Side-chain preferences of an antibody Fv modelled against a Burkholderia DUF6566 protein

The target was a small DUF6566 domain-containing protein from Burkholderia. The site addressed by the binder, an antibody Fv, comprised an extended loop rich in proline and glycine, one face of an adjacent helix, and a short arginine-bearing turn. All structures and binding effects described here were computational estimates, and experiments would be needed to confirm them.

Target sequence: MQEATHPPTTELYRGHEIQVGARRNARGGWLPEIAMYRDGRPVDCPMPEPGGPQWQTAAEAVRDGLERGRYVIDHGEAFE

Starting design, numbered sequentially along each chain: VH: QVQLVQSGAEVKKPGSSVKVSCKASGYGVILYAMNWVRQAPGQGLEWIGQIYPFYDKTNYNAKFQGRVTITVDKSTTTAYMELSSLRSEDTAVYFCAGGSETKPGDYREYWGQGTTVTVSS VL: DIQMTQSPSSLSASVGDRVTITCKASQDISIVLAWYQQKPGKAPKFLIYYASELGWGVPDRFSGSGSGTDFTLTISSLQPEDFATYFCQQLWGYPWTFGQGTKLEIK

In silico complex, binder last:
């Protein structure tokens, strides 16, 4: 069994650090692994949903993770 | 608070179509799938299909492929499930279900109250 | 399609009992399995995802375990509000499928 991973890509976005790696599941799809930080401290990030979408390539999964991270940051004003 | 509120009960004749709505409210509903599940009287649960609004992507149970269309109006956060060529065995309670966040990182799953569709001549 | 088979189909139990319900998948689904509780006339209530992770607000008397093909839902000390029908659902492969249900009745 290949438990392949993809090195994390880091994006700086509106005072946040979005780190997105990719992990291959047993069905051969790729899933994003998202972590977000502000000033080096972990902050809330999008939760994976059970049975959520999987991607054909690691690069696609990373792009998805970055888009989801940006979306949460852009729309997170409701948390004040 | 997150709520999924479905349209009211329907009585339909065989061969017709039904379109059930599911209005969602709450933070983060766009990020997650909206699923449709049905339950015939006295029976278990059957997954019909889903839409991912963030990706504009649908997946259908092949049993319903060609008869079902699931859509979402993102501006009103309302999902729709339309089932055509109705038969008596389509009589069931139809549920919408989906994830939402009340804040980032706080994913939860919600279900509508159900919509009874009765197909009879 | 992946078939999910629950056991038993029904059982009777008393308040305070430990109850175990099983779910078997027709193929390996890893841990991609959820549990639901449903009371008559109501929508299902989400209990557990990824075989063992409790949903928000679910009492810790509920627990799940298993991987691969064999899964278990346990209620450690049955309460009056726990009398319901329980369903498992696999989310490994489309179409997503449910078990046939286990009806838990008061003795």
């Amino acid at each position: 069994m290949q438990e392949a991973t993809h090195p994390p890509t880091t994006e700086l976005y509106r005072g946040h650090e979005i780190q997105v790696g990719a992990r291959r599941n047993a069905r051969g799809g790729w899933l994003p692994e998202i972590a977000m930080y502000r000033d080096g401290r972990p902050v809330d990030c999008p939760m994976p949903e059970p049975g959520g979408p999987q991607w054909q390539t690691a690069a696609e999964a990373v792009r998805d993770g970055l888009e989801r991270g940006r979306y949460v940051i852009d729309h997170g004003e409701a948390f004040e | 608070q997150v709520q999924l509120v479905q349209s009211g009960a329907e009585v339909k004749k065989p061969g017709s179509s039904v379109k059930v709505s599911c209005k969602a409210s709450g933070y983060g509903v766009i990020l997650y799938a909206m699923n449709w599940v049905r339950q015939a009287p006295g029976q278990g649960l059957e997954w019909i299909g889903q839409i991912y609004p963030f990706y504009d992507k649908t997946n259908y149970n092949a049993k319903f492929q060609g008869r079902v269309t699931i859509t979402v109006d993102k501006s009103t956060t309302t999902a729709y499930m339309e089932l055509s060529s109705l038969r008596s065995e389509d009589t069931a309670v139809y549920f919408c279900a989906g994830g939402s966040e009340t804040k980032p990182g706080d994913y939860r799953e919600y279900w509508g109250q159900g919509t009874t569709v009765t197909v009879s001549s | 399609d992946i078939q999910m088979t629950q056991s038993p189909s029904s059982l009777s139990a008393s308040v305070g009992d430990r109850v175990t319900i099983t779910c078997k998948a027709s193929q390996d689904i890893s841990i991609v399995l959820a549990w639901y509780q449903q009371k008559p006339g109501k929508a299902p209530k989400f209990l557990i995802y990824y075989a063992s992770e409790l949903g928000w607000g679910v009492p810790d008397r509920f627990s799940g375990s298993g991987s691969g093909t064999d899964f278990t839902l346990t209620i450690s000390s049955l309460q009056p509000e726990d009398f319901a029908t329980y369903f498992c659902q696999q989310l490994w492969g489309y179409p997503w499928t449910f078990g046939q249900g286990t009806k838990l009745e008061i003795k």

In the starting model, heavy-chain L31, F54 and Y55 lay against the target helix between D64 and Y71. Heavy-chain Y32, A33, Y52, G105 and Y107 followed the target loop from C45 to P53. Light-chain Y49, Y50 and L91 gathered around target P50, and light-chain W92 met the target turn at A26 and R27. Each mutant was made from, and compared with, the best design so far, termed the working design.

The heavy-chain Y52H/D106T mutant was predicted to be neutral. Histidine rested against target P53 as tyrosine had, suggesting that a smaller ring could serve there, and threonine gave up only a marginal contact with target M47. Heavy-chain T102 gained contact with target D44, while heavy-chain Y107 lost contact with target E49. The starting sequence remained the working design.

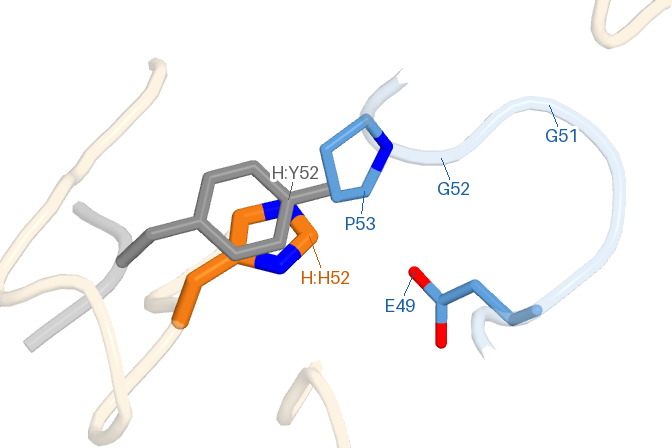
Heavy-chain Y52H, with the old side chain in gray, the new one in orange, and target E49, G51, G52 and P53 in blue. The close-ups each come from a single predicted structure, whose polar contacts are dashed; only those that persist from model to model count as bonds in the text.

Heavy-chain T102S/G105I was predicted to impair binding and was discarded. Within CDR-H3, serine reached target D44, but the backbone hydrogen bond between heavy-chain G105 and target C45 disappeared, and isoleucine found no lasting contact. Glycine permits conformations that a branched residue disfavors, which may have allowed the backbones to meet.

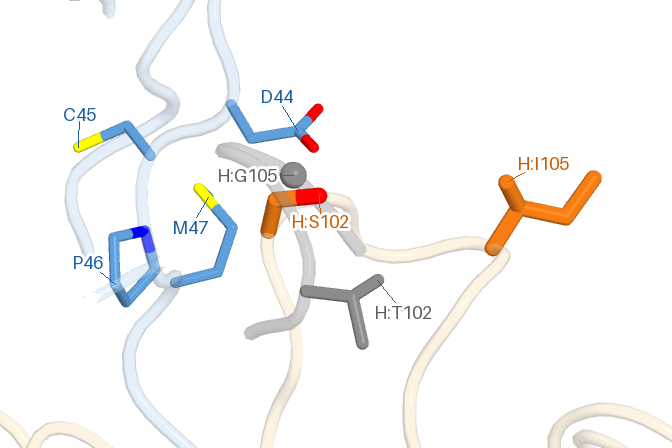
Heavy-chain T102S/G105I near target D44, C45, P46 and M47, with the previous binder superimposed on the new pose.

Combining heavy-chain G105P with light-chain G93A also reduced predicted binding. Proline, which is rigid and has no amide hydrogen, lost the bond to target C45 and only grazed M47. The light-chain alanine lost a faint contact with target R27. Both replacements of heavy-chain G105 had thus removed the same backbone bond, a plausible common cause, and this mutant too was set aside.

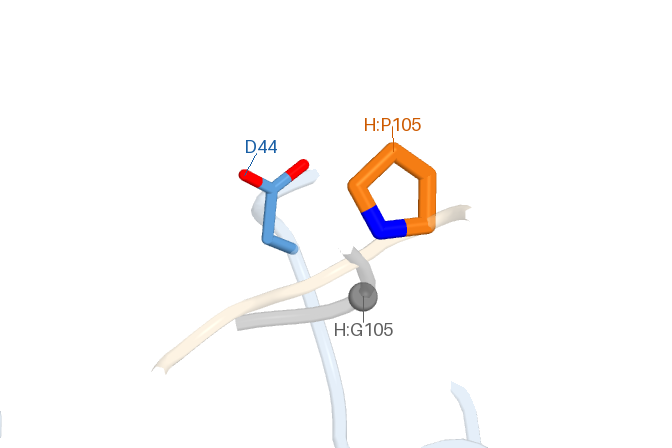
Heavy-chain G105P near target D44, with the previous binder superimposed on the new pose.

Heavy-chain Y32D/Y55G gave a large predicted loss, and the complex could not be modelled reliably. Heavy-chain Y32 had hydrogen-bonded to the backbone of target M47 and lain against E49. Heavy-chain Y55 had covered target P53 and W55 and hydrogen-bonded to D64 and R68. Glycine could not replace these interactions, and an aspartate near target E49 may have added charge repulsion.

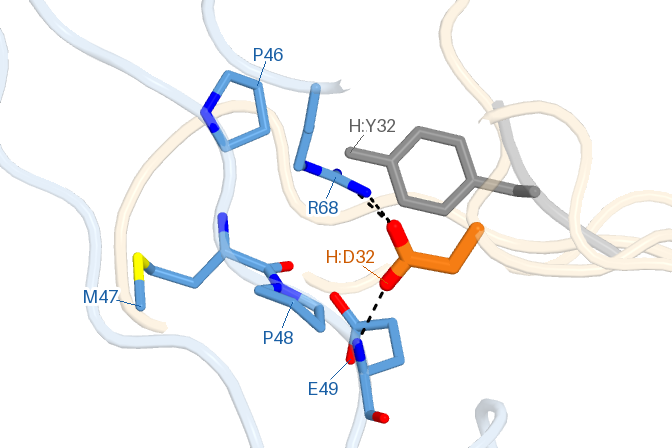
Heavy-chain Y32D with target P46, M47, P48, E49 and R68.

The heavy-chain Y27H/Y52N mutant was predicted to be strongly deleterious. The original tyrosines had contacted target H75 and P53, respectively, and no dependable pose emerged without them. Asparagine offers little surface to a proline ring, but the effects of the two changes could not be separated.

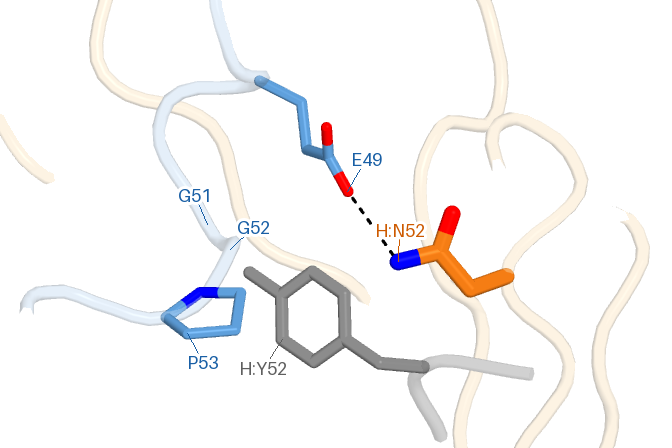
Heavy-chain Y52N with target E49, G51, G52 and P53.

With heavy-chain E101D/Y107N and light-chain L91Y, predicted binding was reduced. The aspartate formed a backbone hydrogen bond with target M47, which glutamate had only brushed, and the light-chain tyrosine reached target G51 as well as P50. However, heavy-chain Y107 had spanned target M47, E49 and P50, whereas asparagine retained only P50. Losing this broad aromatic cover may have outweighed the additions, and none of the changes was kept.

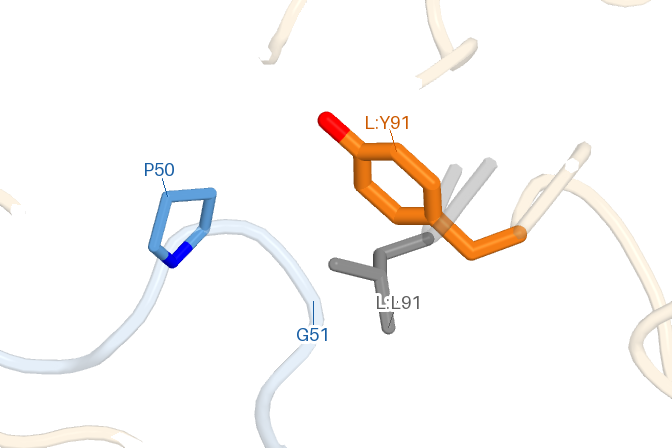
Light-chain L91Y with target P50 and G51.

Heavy-chain Y52G/F54G together with light-chain Y50W was predicted to impair binding severely. The glycines removed the CDR-H2 rings that had rested on target P53 and on E67, R68 and Y71, probably also loosening that antibody loop. No credible pose was obtained, so it remained unclear whether tryptophan could replace the light-chain tyrosine against target P50.

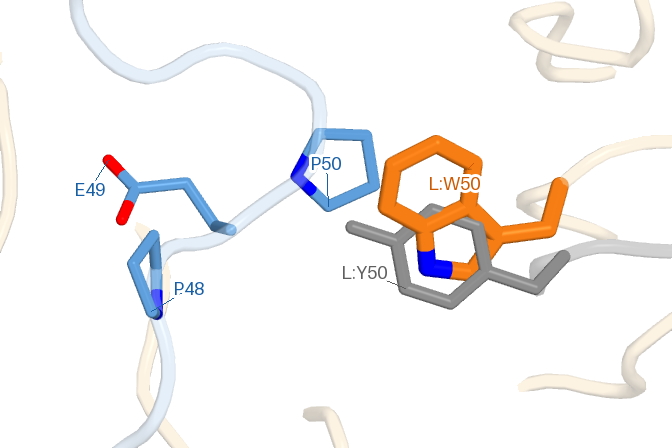
Light-chain Y50W with target P48, E49 and P50.

Heavy-chain Y32H/Y52D produced a predicted loss. Histidine lay against target P46, giving up the tyrosine's bond to M47 and its contact with E49. Aspartate stayed beside target P53 and formed a salt bridge with R68, but the pose shifted and heavy-chain Y55 lost its hydrogen bond to that arginine. The new charge pair apparently did not compensate for the disturbed interactions, and the working design stood.

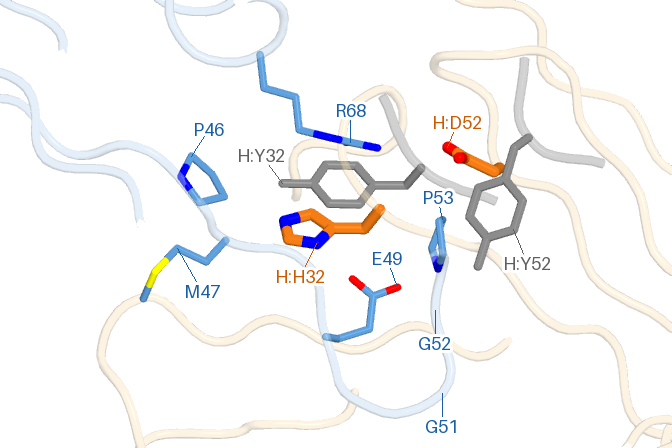
Heavy-chain Y32H/Y52D with target P46, M47, E49, G51, G52, P53 and R68.

Heavy-chain Y32S/E101M was predicted to improve binding and became the working design. Serine lost the tyrosine's hydrogen bond to target M47, but methionine bonded to that residue backbone to backbone, where glutamate had made only glancing contact. Heavy-chain Y52 also extended onto target G52. Aspartate at heavy-chain position 101 had earlier made the same backbone bond in an unfavorable mutant, so removing a negative charge near this acidic target loop may also have mattered. Neither change was tested alone.

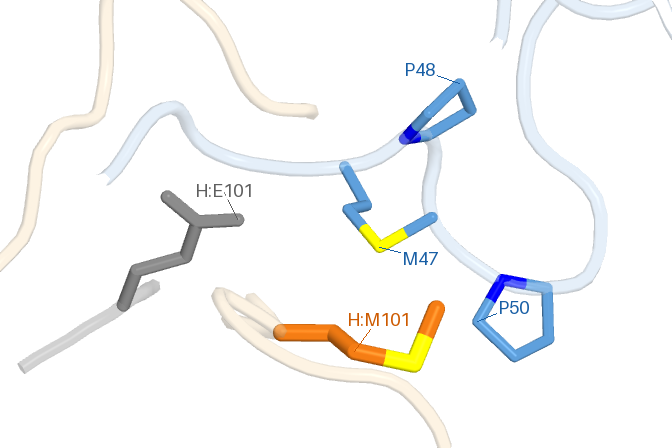
Heavy-chain E101M near target M47, P48 and P50, with the previous binder superimposed on the new pose.

On this background, heavy-chain L31I/Y52W gave a predicted gain and was carried forward. Isoleucine preserved the contacts of leucine with target P46, R68 and Y71 and added F79. Tryptophan covered target P48 in addition to G52 and P53. Light-chain Y50 and Y94 gained hydrogen bonds to target E49 and the G51 backbone, respectively, although heavy-chain A33 lost its backbone bond to E49. Wider nonpolar coverage by either new residue could have accounted for the gain.

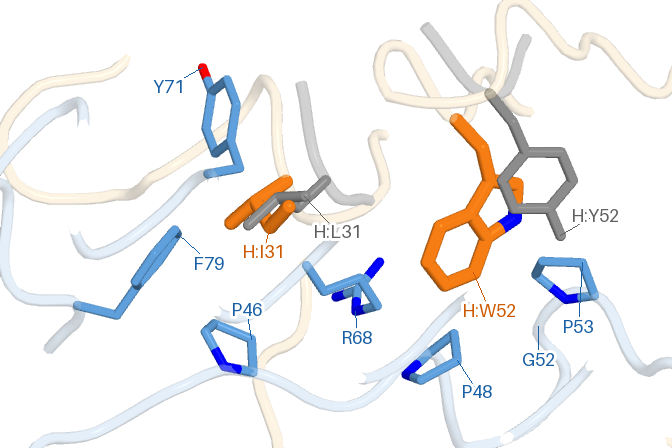
Heavy-chain L31I/Y52W with target P46, P48, G52, P53, R68, Y71 and F79.

Heavy-chain I31L/S32Y with light-chain V32D was predicted to be beneficial. The heavy-chain changes restored the starting residues: leucine kept contact with target F79 but not P46, and tyrosine recovered its interactions with target M47 and E49. In the light chain, a valine that had scarcely reached target A26 gave way to an aspartate that formed a salt bridge with target R27.

Elsewhere, heavy-chain A33 regained its bond to target E49, heavy-chain T102 paired with the backbone of target C45, and heavy-chain K103 formed a salt bridge with target D44. Some recently acquired contacts with target P48 and E49 were lost. Better charge complementarity probably contributed, although the reversions may have shared the credit. The new working design carried heavy-chain Y52W/E101M and light-chain V32D.

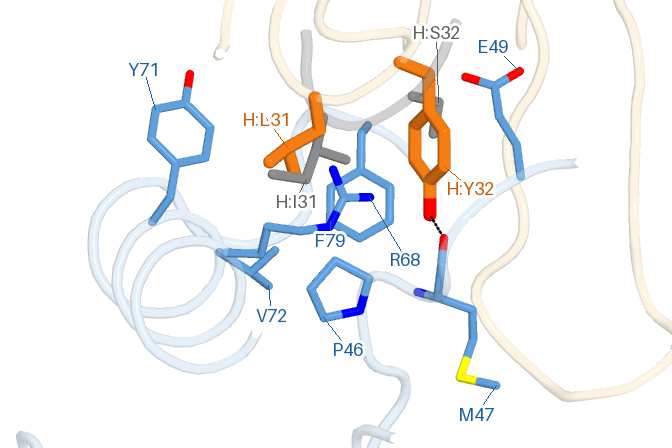
Heavy-chain I31L/S32Y with target P46, M47, E49, R68, Y71, V72 and F79.

For heavy-chain Y32L/G99S/P104S, predicted binding was greatly reduced. Leucine lacked the hydroxyl needed to bond to target M47, the serine replacing proline no longer lay against that methionine, and the serine replacing glycine lost a slight contact with target E49. Heavy-chain L31 and A33 also lost their backbone bonds to target R68 and E49, suggesting that CDR-H1 as a whole was less well seated.

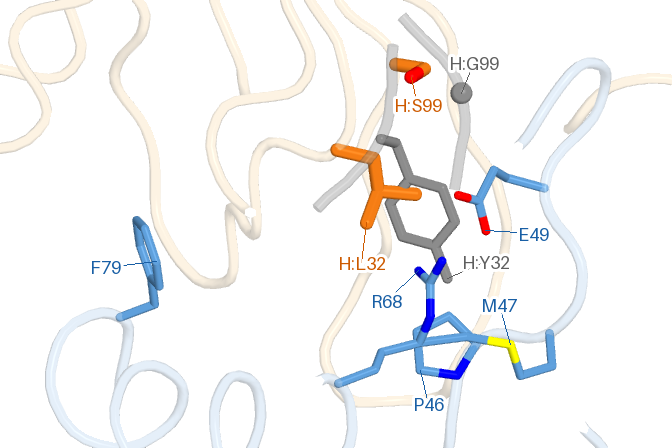
Heavy-chain Y32L/G99S with target P46, M47, E49, R68 and F79.

Heavy-chain F54H/S100G combined with light-chain S30R led to a large predicted loss. Phenylalanine had lain across target E67, R68 and Y71, whereas histidine made only a hydrogen bond to E67. Glycine added merely fleeting contacts, and the light-chain arginine found no stable partner. Heavy-chain L31 and T102 lost their backbone bonds to target R68 and C45, and heavy-chain M101 its packing against target M47. The helix face, despite its charges, appeared to favor a nonpolar ring over the carbon portions of its side chains.

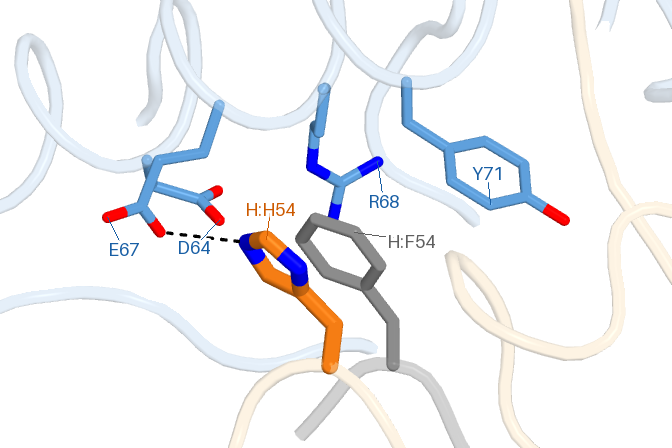
Heavy-chain F54H with target D64, E67, R68 and Y71.

Heavy-chain I30L with light-chain S30L left predicted binding essentially unchanged and was not adopted. The heavy-chain leucine met target Y71 as isoleucine had, and the light-chain leucine settled against target A26 and R27, where serine had only skimmed A26. Heavy-chain L31 gained contact with target P46 but lost its backbone bond to R68, so these differences may have cancelled.

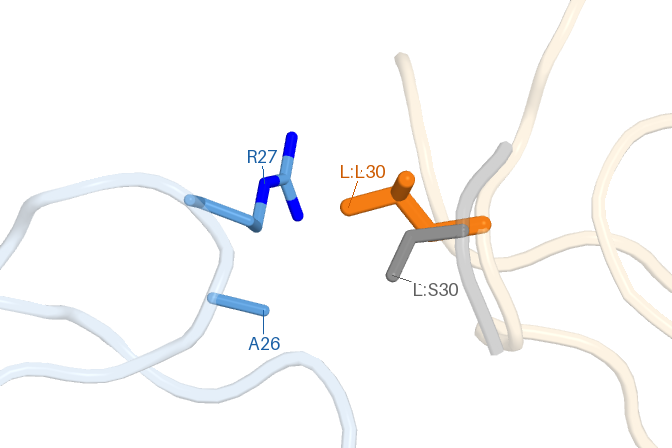
Light-chain S30L with target A26 and R27.

Pairing heavy-chain Y32V with light-chain Y49Q was predicted to be highly deleterious. Valine still touched target E49 but could not hydrogen-bond to M47, and glutamine largely withdrew from target P50, which the framework tyrosine had covered. Heavy-chain W52, T102 and K103 lost their interactions with target G51, C45 and D44, respectively. Removing both rings seemed to loosen the hold along much of the target loop.

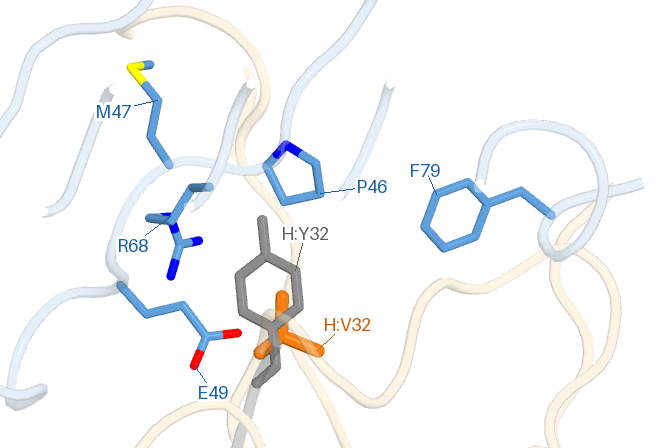
Heavy-chain Y32V with target P46, M47, E49, R68 and F79.

Heavy-chain G28F/L31F/G99P was predicted to impair binding substantially. Heavy-chain F28 made no persistent contact where glycine had brushed target A78. Heavy-chain F31 added target P46 and V72 but lost F79 and the backbone bond to R68. Proline pressed against target E49, which glycine had only grazed, while heavy-chain Y107 lost that contact and heavy-chain T102 lost its bond to target C45. The added bulk and rigidity may have displaced better-fitting interactions, and the changes were rejected.

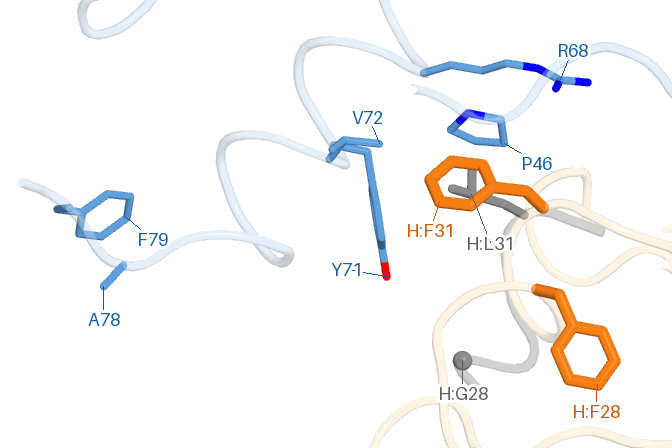
Heavy-chain G28F/L31F with target P46, R68, Y71, V72, A78 and F79.

The best design overall therefore differed from the start by heavy-chain Y52W/E101M and light-chain V32D. Its predicted binding was greatly improved, and its interface was modelled with confidence.

Final design: VH: QVQLVQSGAEVKKPGSSVKVSCKASGYGVILYAMNWVRQAPGQGLEWIGQIWPFYDKTNYNAKFQGRVTITVDKSTTTAYMELSSLRSEDTAVYFCAGGSMTKPGDYREYWGQGTTVTVSS VL: DIQMTQSPSSLSASVGDRVTITCKASQDISIDLAWYQQKPGKAPKFLIYYASELGWGVPDRFSGSGSGTDFTLTISSLQPEDFATYFCQQLWGYPWTFGQGTKLEIK

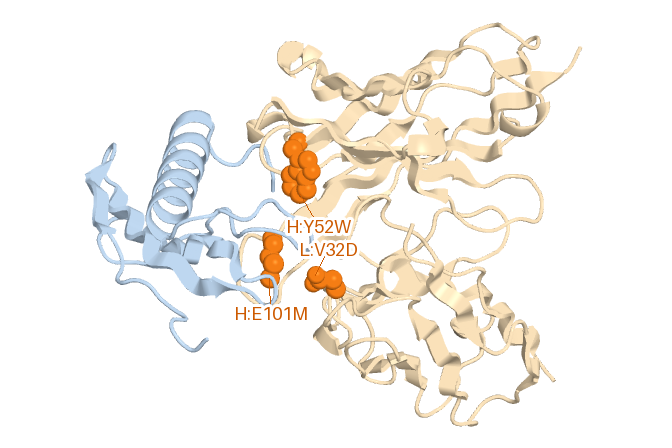
The final complex, with the target in pale blue, the binder in pale orange and the side chains that differ from the start as orange spheres.

Because the changes were always tested in combination, the preferences at individual positions remained inferences. Against the target helix, the predictions favored an aliphatic residue at heavy-chain position 31, phenylalanine at 54, and a tyrosine at 55 able to hydrogen-bond to target D64 and R68. Along the proline-rich loop they favored aromatic surfaces: heavy-chain W52 over target G51 to P53, and heavy-chain Y107 with light-chain Y49 and Y50 around target P50. Tyrosine was the best-supported residue at heavy-chain position 32, although serine was accommodated alongside E101M.

The predictions also favored an uncharged methionine at heavy-chain position 101, a CDR-H3 backbone able to pair with target C45 and M47, and complementary charges at the edges of the site, with light-chain D32 facing target R27 and heavy-chain K103 facing target D44. They disfavored mutants that replaced the CDR-H2 rings with glycine or small polar residues, or that substituted heavy-chain G99 or G105. New contacts seldom improved predicted binding when they came at the cost of aromatic coverage or of backbone pairing with the target loop.